The site considered here, on an alpha/beta hydrolase from Streptomyces, poses a problem of mixed chemistry. A β-strand offers backbone hydrogen bonds, the neighbouring helices present nonpolar side chains, and arginines and carboxylates lie among them. A binder must accommodate all of these, although any polar group it buries has to give up its water. Every structure and effect reported below is computed rather than measured.

Target sequence: MERIADRVRSLVLFDAHLPRTGESHGDMVGPARAAKHVEMAENGGEGWYIPTSDASWYGVTDPEHAAWVNRHTTAQPLKTYQDPVGNTDRAWSHPGMFIECVPSTLEPHALDRVRKRHADDPAFQYRVLEASHDAMVTDPEAVTELLLEAVDIA

Starting design, a 76-residue minibinder: GFEELLDKFPDDFLVIANAGGFGSEDDFSNTAFIQIPRDFSREERKELILSAIRAFAERSVSSSDAKLFIFLRDSN

The starting design lays its third strand alongside target Arg9 to Phe14 and its second helix across target Met136 to Asp152. Each step makes replacements in the parent, the best binder up to that point, and is judged against it.

## Step 1: positions 67 and 71

With Lys67→Ile and Phe71→Glu, predicted binding persists essentially unchanged. Both lie in the third strand. Lys67 pairs its backbone with target Phe14, whereas Ile67 meets target Leu13 and Leu18. Phe71 pairs with target Arg9 and Ser10 and rests against Leu147 and Val151, whereas Glu71 lies by target Arg7 and Arg9. The binder shifts, and its new contacts may offset the lost pairing. The parent is retained.

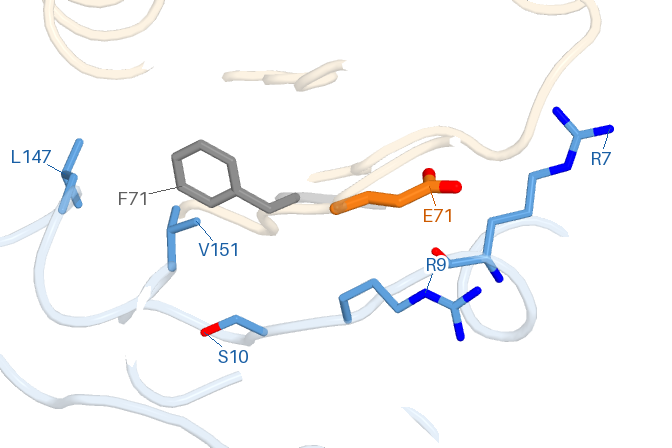
Phe71→Glu, with the old side chain in gray, the new in orange, and target Arg7, Arg9, Ser10, Leu147 and Val151 in blue. Only one of the repeated predictions is pictured each time, with dashes for its possible hydrogen bonds; the description keeps to bonds found in a majority of the models.

## Step 2: positions 3 and 9

Glu3→Leu with Phe9→Leu is predicted to be affinity-neutral. In the first helix, Glu3 contacts target Ile4, which Leu3 only grazes. In the following loop, Leu9 keeps the hydrogen bond that Phe9 makes to target Arg7, plausibly because that bond uses the backbone. The parent stands.

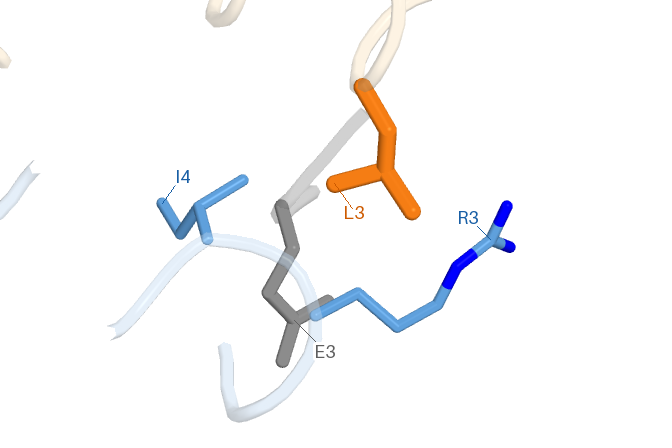
Glu3→Leu near target Arg3 and Ile4, with the old binder superposed on the new pose.

## Step 3: positions 58 and 63

If the binder undergoes Glu58→Asp and Ser63→Gln, its complex is expected to form about as readily. Either acid at position 58, in the second helix, only brushes target Trp68 and His72. In the next loop, Gln63 exchanges the serine's hydrogen bond to target Thr73 for packing against Thr73 and Tyr58, apparently an even trade. Neither replacement is kept.

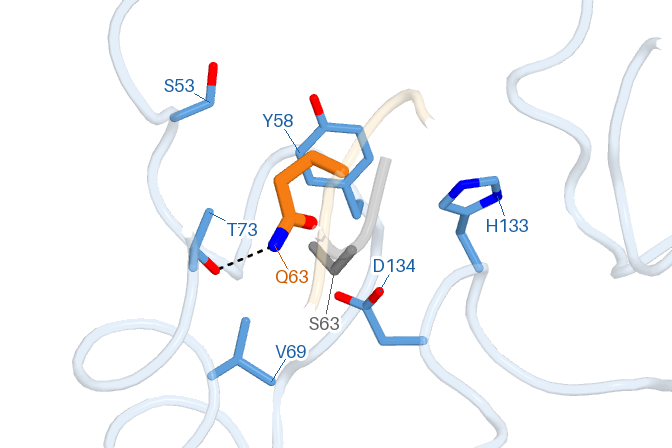
Ser63→Gln near target Tyr58, Thr73 and Asp134, with the old binder superposed on the new pose.

## Step 4: positions 49, 61 and 72

In the model, Ile49→Val, Val61→Arg and Leu72→Met together probably impair recognition of the target. Ile49, in the second helix, spans target Thr144, Leu147 and Leu148, but the shorter valine reaches only Thr144. In the loop, Arg61 loses the backbone hydrogen bonds of Val61 to target Thr74, and in the strand Met72 loosens the contact with target Arg7. Any of these losses could matter, and the parent stays.

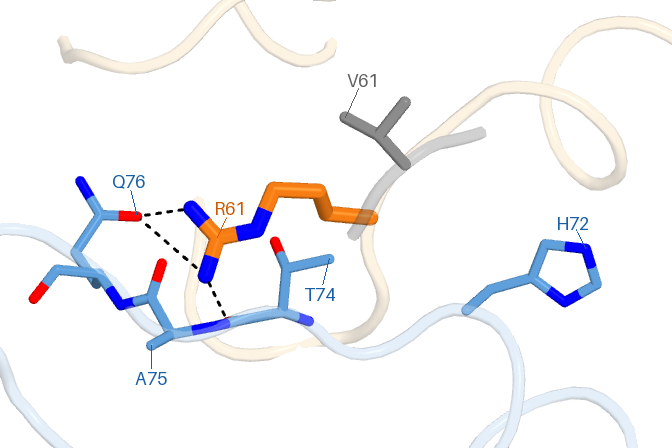
Val61→Arg beside target His72, Thr74, Ala75 and Gln76.

## Step 5: positions 50, 57 and 66

Applied to the parent, Leu50→Asn, Ala57→Met and Ala66→Ile disfavor predicted binding. Leu50 covers target Pro140, Glu141 and Thr144, of which the polar asparagine retains only Thr144. Further along the helix, Met57 extends the alanine's contact with target Met136 to Trp68 and Val137, while Ile66 in the loop hardly meets target Ala16, the partner of Ala66. The lost coverage may outweigh the methionine's reach. The set is discarded.

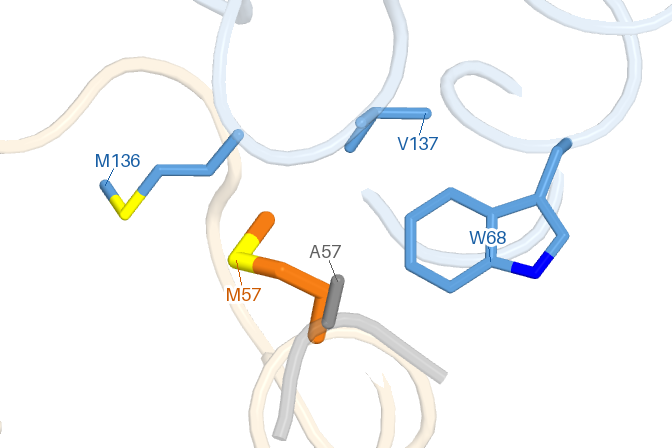
Ala57→Met with target Trp68, Met136 and Val137.

## Step 6: positions 9, 42 and 71

With Phe9→Gln, Arg42→Asp and Phe71→Leu, the binder is expected to bind less avidly. Gln9 loses the backbone bond to target Arg7. In the second helix, Asp42 turns the salt bridge with target Asp152 into a meeting of like charges. Leu71, although nonpolar, preserves neither the strand pairing nor the contact with target Leu147 and Val151. Repulsion and lost packing are both plausible causes, and the parent is retained.

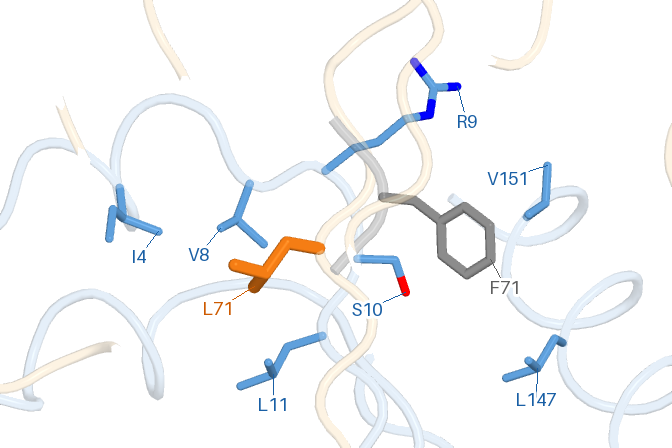
Phe71→Leu amid target Val8, Arg9, Ser10, Leu147 and Val151.

## Step 7: positions 53 and 56

For Ile53→Phe with Phe56→Asp, predicted binding deteriorates. Phe53 keeps the isoleucine's contacts with target Met136, Pro140, Thr144 and Leu147 and adds Val143. One helical turn away, Asp56 abandons target Met136, whose nonpolar side chain suits a ring better than a carboxylate. The ring at 53 may also disturb its neighbours, since binder Ile49 loses target Leu147 and binder Arg54 its salt bridge to target Glu141. The pair is dropped.

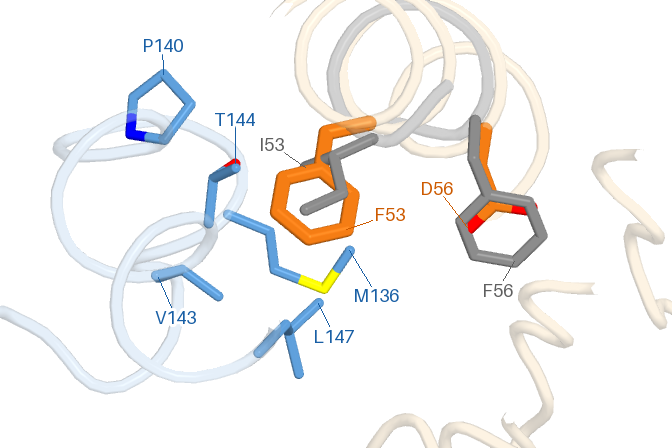
Ile53→Phe and Phe56→Asp with target Met136, Pro140, Val143, Thr144 and Leu147.

## Step 8: positions 42 and 61

Arg42→Val with Val61→Asp is computed to be affinity-reducing. The resulting pose is too uncertain for new contacts to be read. Valine cannot reproduce the arginine's salt bridge to target Asp152, and aspartate brings a charge to the loop that bonds to target Thr74, but either explanation is conjecture. The parent stands.

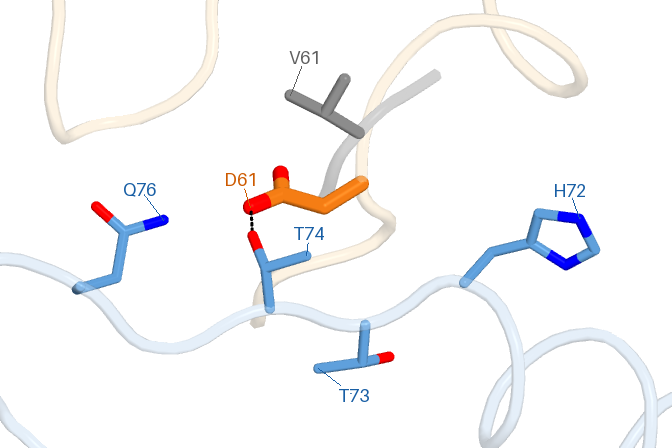
Val61→Asp with target His72, Thr73, Thr74 and Gln76.

## Step 9: positions 17, 64 and 65

If the binder undergoes Ala17→Met, Ser64→Arg and Asp65→Asn, its complex is predicted to form more readily. Ala17, in the first strand, has no stable partner, whereas Met17 pairs its backbone with target Val12 and Phe14 and contacts Leu13. In the loop, Ser64 only skims the target, but Arg64 hydrogen-bonds to target Tyr58, rests against Gln76 and forms a salt bridge with Asp134. Asn65, like the aspartate, remains marginal.

Added strand pairing and charge complementarity could each explain the gain, even though binder Lys67 loses target Met136. All three replacements enter the new parent.

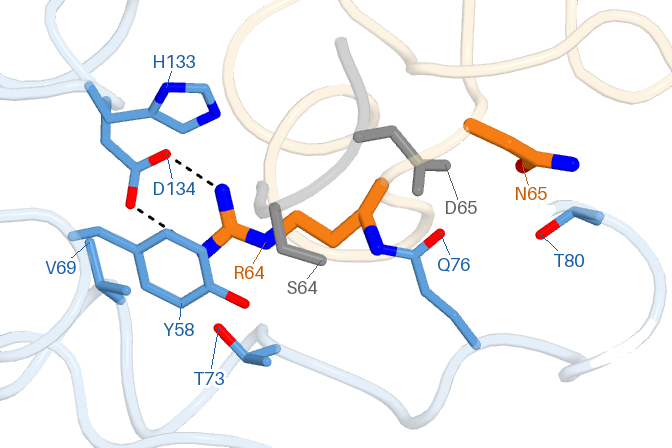
Ser64→Arg and Asp65→Asn near target Tyr58, Gln76, Thr80 and Asp134.

## Step 10: positions 46 and 67

According to the model, Lys46→Arg with Lys67→Ile probably enhances recognition of the target. In the second helix, Arg46 preserves the lysine's salt bridge to target Glu145 and its contact with Leu148. Lys67 has no lasting contact in this parent, whereas Ile67 pairs with target Phe14 and settles against Phe14 and Met136. Binder Phe2 also gains target Val8 and Arg90.

A β-branched, nonpolar residue suits a strand beside this patch, which makes Ile67 the likelier contributor, although it is not tested alone. Both replacements are carried forward. In this new parent, Arg64 makes only glancing contact, so its earlier interactions are not a fixed feature.

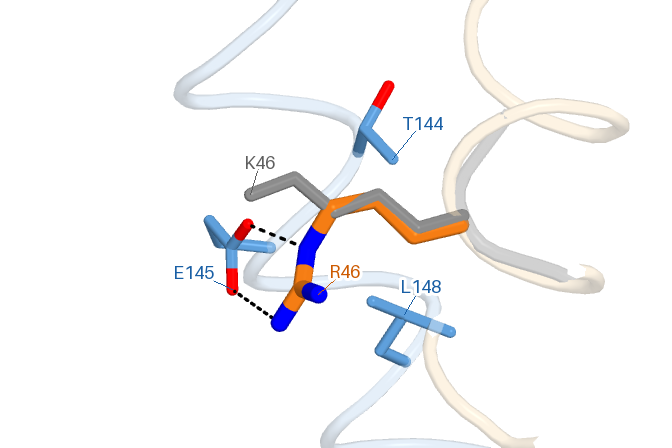
Lys46→Arg with target Thr144, Glu145 and Leu148.

## Step 11: positions 46, 64 and 69

Introduced together, Arg46→Lys, Arg64→Phe and Phe69→Asp strongly disfavor predicted binding. Lys46 keeps the bridge to target Glu145, and Phe64 gives up only a marginal contact. Phe69, in the third strand, pairs with target Val12 and nestles among Val12, Phe14, Met136, Val143 and Leu147. Asp69 loses all of this and the binder shifts, suggesting that a carboxylate is too costly to bury there. The parent is retained.

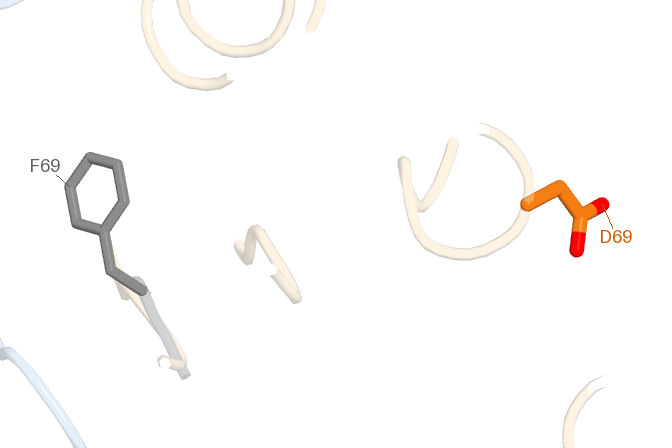
Phe69→Asp, with the old binder superposed on the new pose and no target residue close enough to be drawn.

## Step 12: positions 63 and 70

With Ser63→Phe and Ile70→Leu, the modelled binder may well bind less avidly. Ser63 lies against target Tyr58, whereas Phe63 merely brushes Gln76. In the strand, Leu70 keeps target Leu11 but loses Val8, so side-chain branching may matter even between isomers. Binder Phe2 also loses target Val8, Arg90 and Ala91. Neither replacement is adopted.

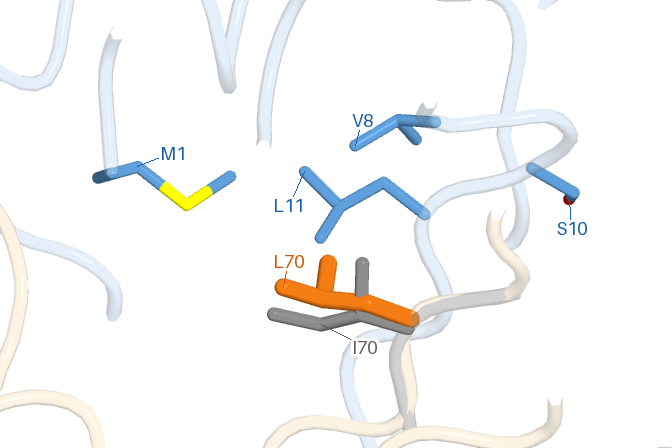
Ile70→Leu with target Met1, Val8, Ser10 and Leu11.

## Step 13: positions 6, 68 and 72

For Leu6→Pro, Leu68→Gln and Leu72→Gln, predicted binding deteriorates sharply. Proline, which tends to disrupt helices, loses the backbone bond of Leu6 to target Arg7. Leu68 contacts target Leu11, Leu13 and Leu18, but Gln68 retains only Leu13, and Gln72 exchanges target Val8 for Arg7. The pose shifts, consistent with polar amides being poor partners for these aliphatic residues. The parent stays.

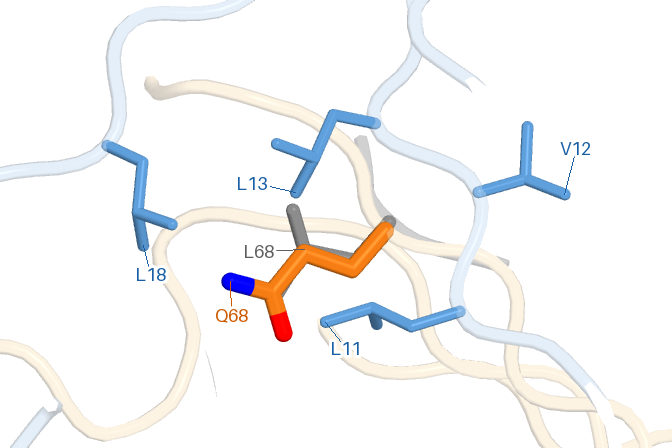
Leu68→Gln with target Leu11, Val12, Leu13 and Leu18.

## Step 14: positions 63 and 68

Ser63→Phe with Leu68→Phe is predicted to be strongly affinity-reducing. Here Phe63 leaves target Tyr58 for Trp68 and Val137. Phe68 keeps target Leu13 and Leu18 but loses Leu11, as glutamine does, and binder Phe2 again loses its parental contacts. Because step 12 shares Phe63 and suffers less, the ring at 68 may fit poorly despite being nonpolar. The pair is discarded.

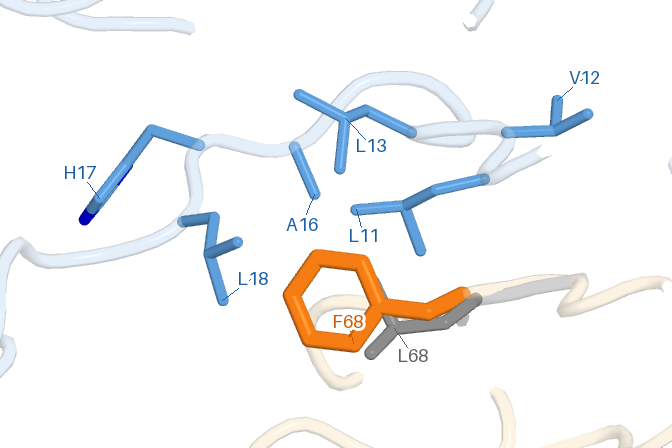
Leu68→Phe near target Leu11, Leu13, Ala16 and Leu18.

## Step 15: positions 27 and 71

If the binder undergoes Asp27→Phe and Phe71→Glu, its complex is expected to form less readily. Loop position 27 has no consistent target contact with either residue. Glu71 forfeits the strand pairing and the contacts with target Val12, Leu147 and Val151, and the binder moves. The same glutamate is tolerated in step 1, where it finds the target's arginines, so its cost seems to depend on the surrounding sequence and pose. The parent stands.

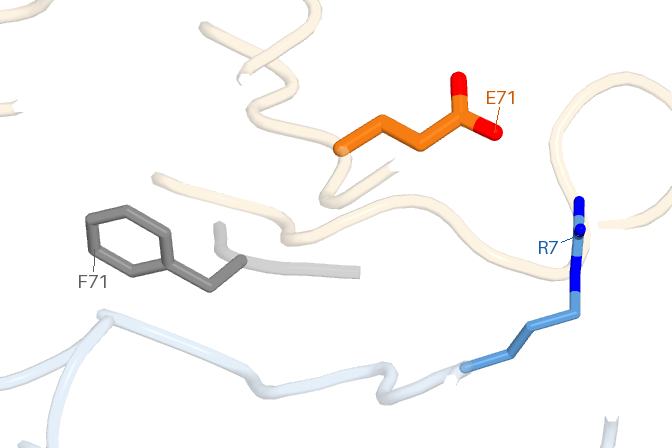
Phe71→Glu near target Arg7, with the old binder superposed on the new pose.

## Step 16: positions 56 and 66

In the model, Phe56→Leu with Ala66→Lys probably impairs recognition severely. Leu56 scarcely reaches target Met136, against which the phenylalanine rests, while Lys66 makes firmer contact with target Ala16 than the alanine does. Binder Phe2 loses its hold on target Val8, Arg90 and Ala91. These changes do not fully explain so large a decline. Neither replacement is kept.

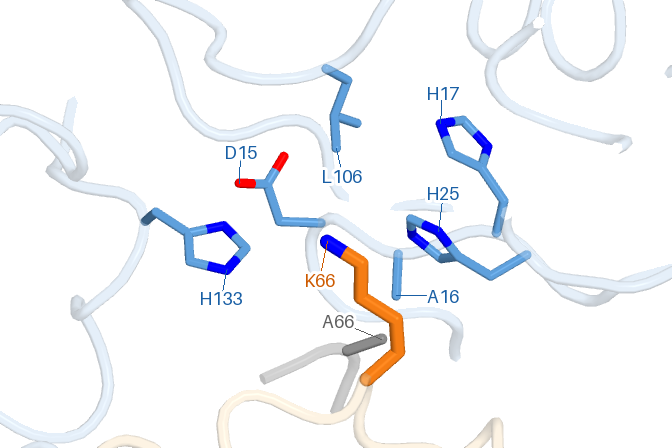
Ala66→Lys near target Asp15, Ala16, His17 and His133.

## Step 17: positions 64, 69 and 71

Applied to the parent, Arg64→Leu, Phe69→Tyr and Phe71→Val greatly disfavor predicted binding. Leu64 gains contact with target Tyr58 and a backbone bond to His133. However, Tyr69 now meets target Leu11 and Val71 meets Arg7 and Val8, both having lost their strand pairing and target Leu147. The hydroxyl may be unwelcome in the nonpolar pocket, and valine may be too short to replace a ring. The parent is retained.

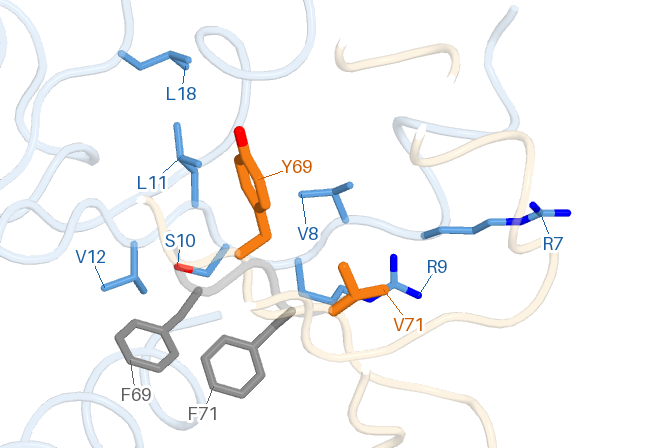
Phe69→Tyr and Phe71→Val with target Arg7 to Val12 and Leu18.

## Step 18: positions 49, 53 and 71

With Ile49→Thr, Ile53→Phe and Phe71→Arg, the binder is expected to bind far less avidly. Thr49 keeps target Thr144 but loses Leu147, as valine does in step 4. Phe53 stays on the nonpolar patch, exchanging target Thr144 for Pro140. Arg71 finds no stable partner and the pose shifts, perhaps because its charge suits neither target Leu147 and Val151 nor the nearby arginines. The set is dropped.

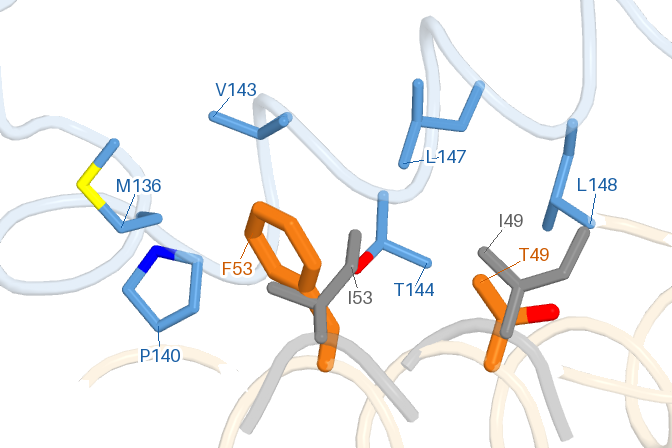
Ile53→Phe and Ile49→Thr with target Met136, Pro140, Val143, Thr144, Leu147 and Leu148.

## The final design and what the site requires

The best design overall is that of step 10, which carries Ala17→Met, Lys46→Arg, Ser64→Arg, Asp65→Asn and Lys67→Ile. It is predicted to bind far better than the starting design, and its interface is modelled with confidence.

Final sequence: GFEELLDKFPDDFLVIMNAGGFGSEDDFSNTAFIQIPRDFSREERRELILSAIRAFAERSVSSRNAILFIFLRDSN

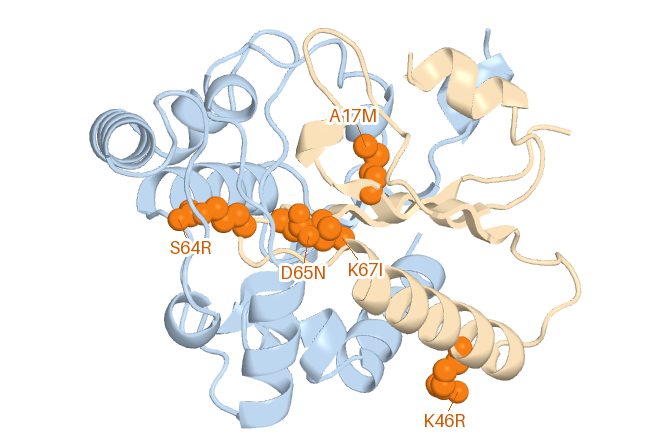
The final complex, with the target in pale blue, the binder in pale orange and the side chains that differ from the start as orange spheres.

The predictions favor a nonpolar binder strand paired with the target's own. On one face, binder Ile67, Phe69 and Phe71 cover target Val12, Phe14, Met136, Leu147 and Val151. On the other, binder Leu68, Ile70 and Leu72 meet target Val8, Leu11, Leu13 and Leu18. In the second helix, the favored design keeps aliphatic residues at 49, 50 and 53 and a ring at 56, with positive charges at 42, 46 and 54 facing target Asp152, Glu145 and Glu141. Met17, Arg64 and Asn65 are favored as a set, although the first two are not steady contacts in the final model.

Because replacements come in groups, the cautions for single positions are inferences. The predictions argue against charged or polar side chains at 68 and 69, loss of the ring at 56 or 71, shorter residues at 49, an acid at 42 and proline in the first helix. Peripheral positions such as 3 and 58 appear more permissive. Within the core, even nonpolar replacements accompany weaker predicted binding, so the model appears to favor a matching shape as well as a matching polarity.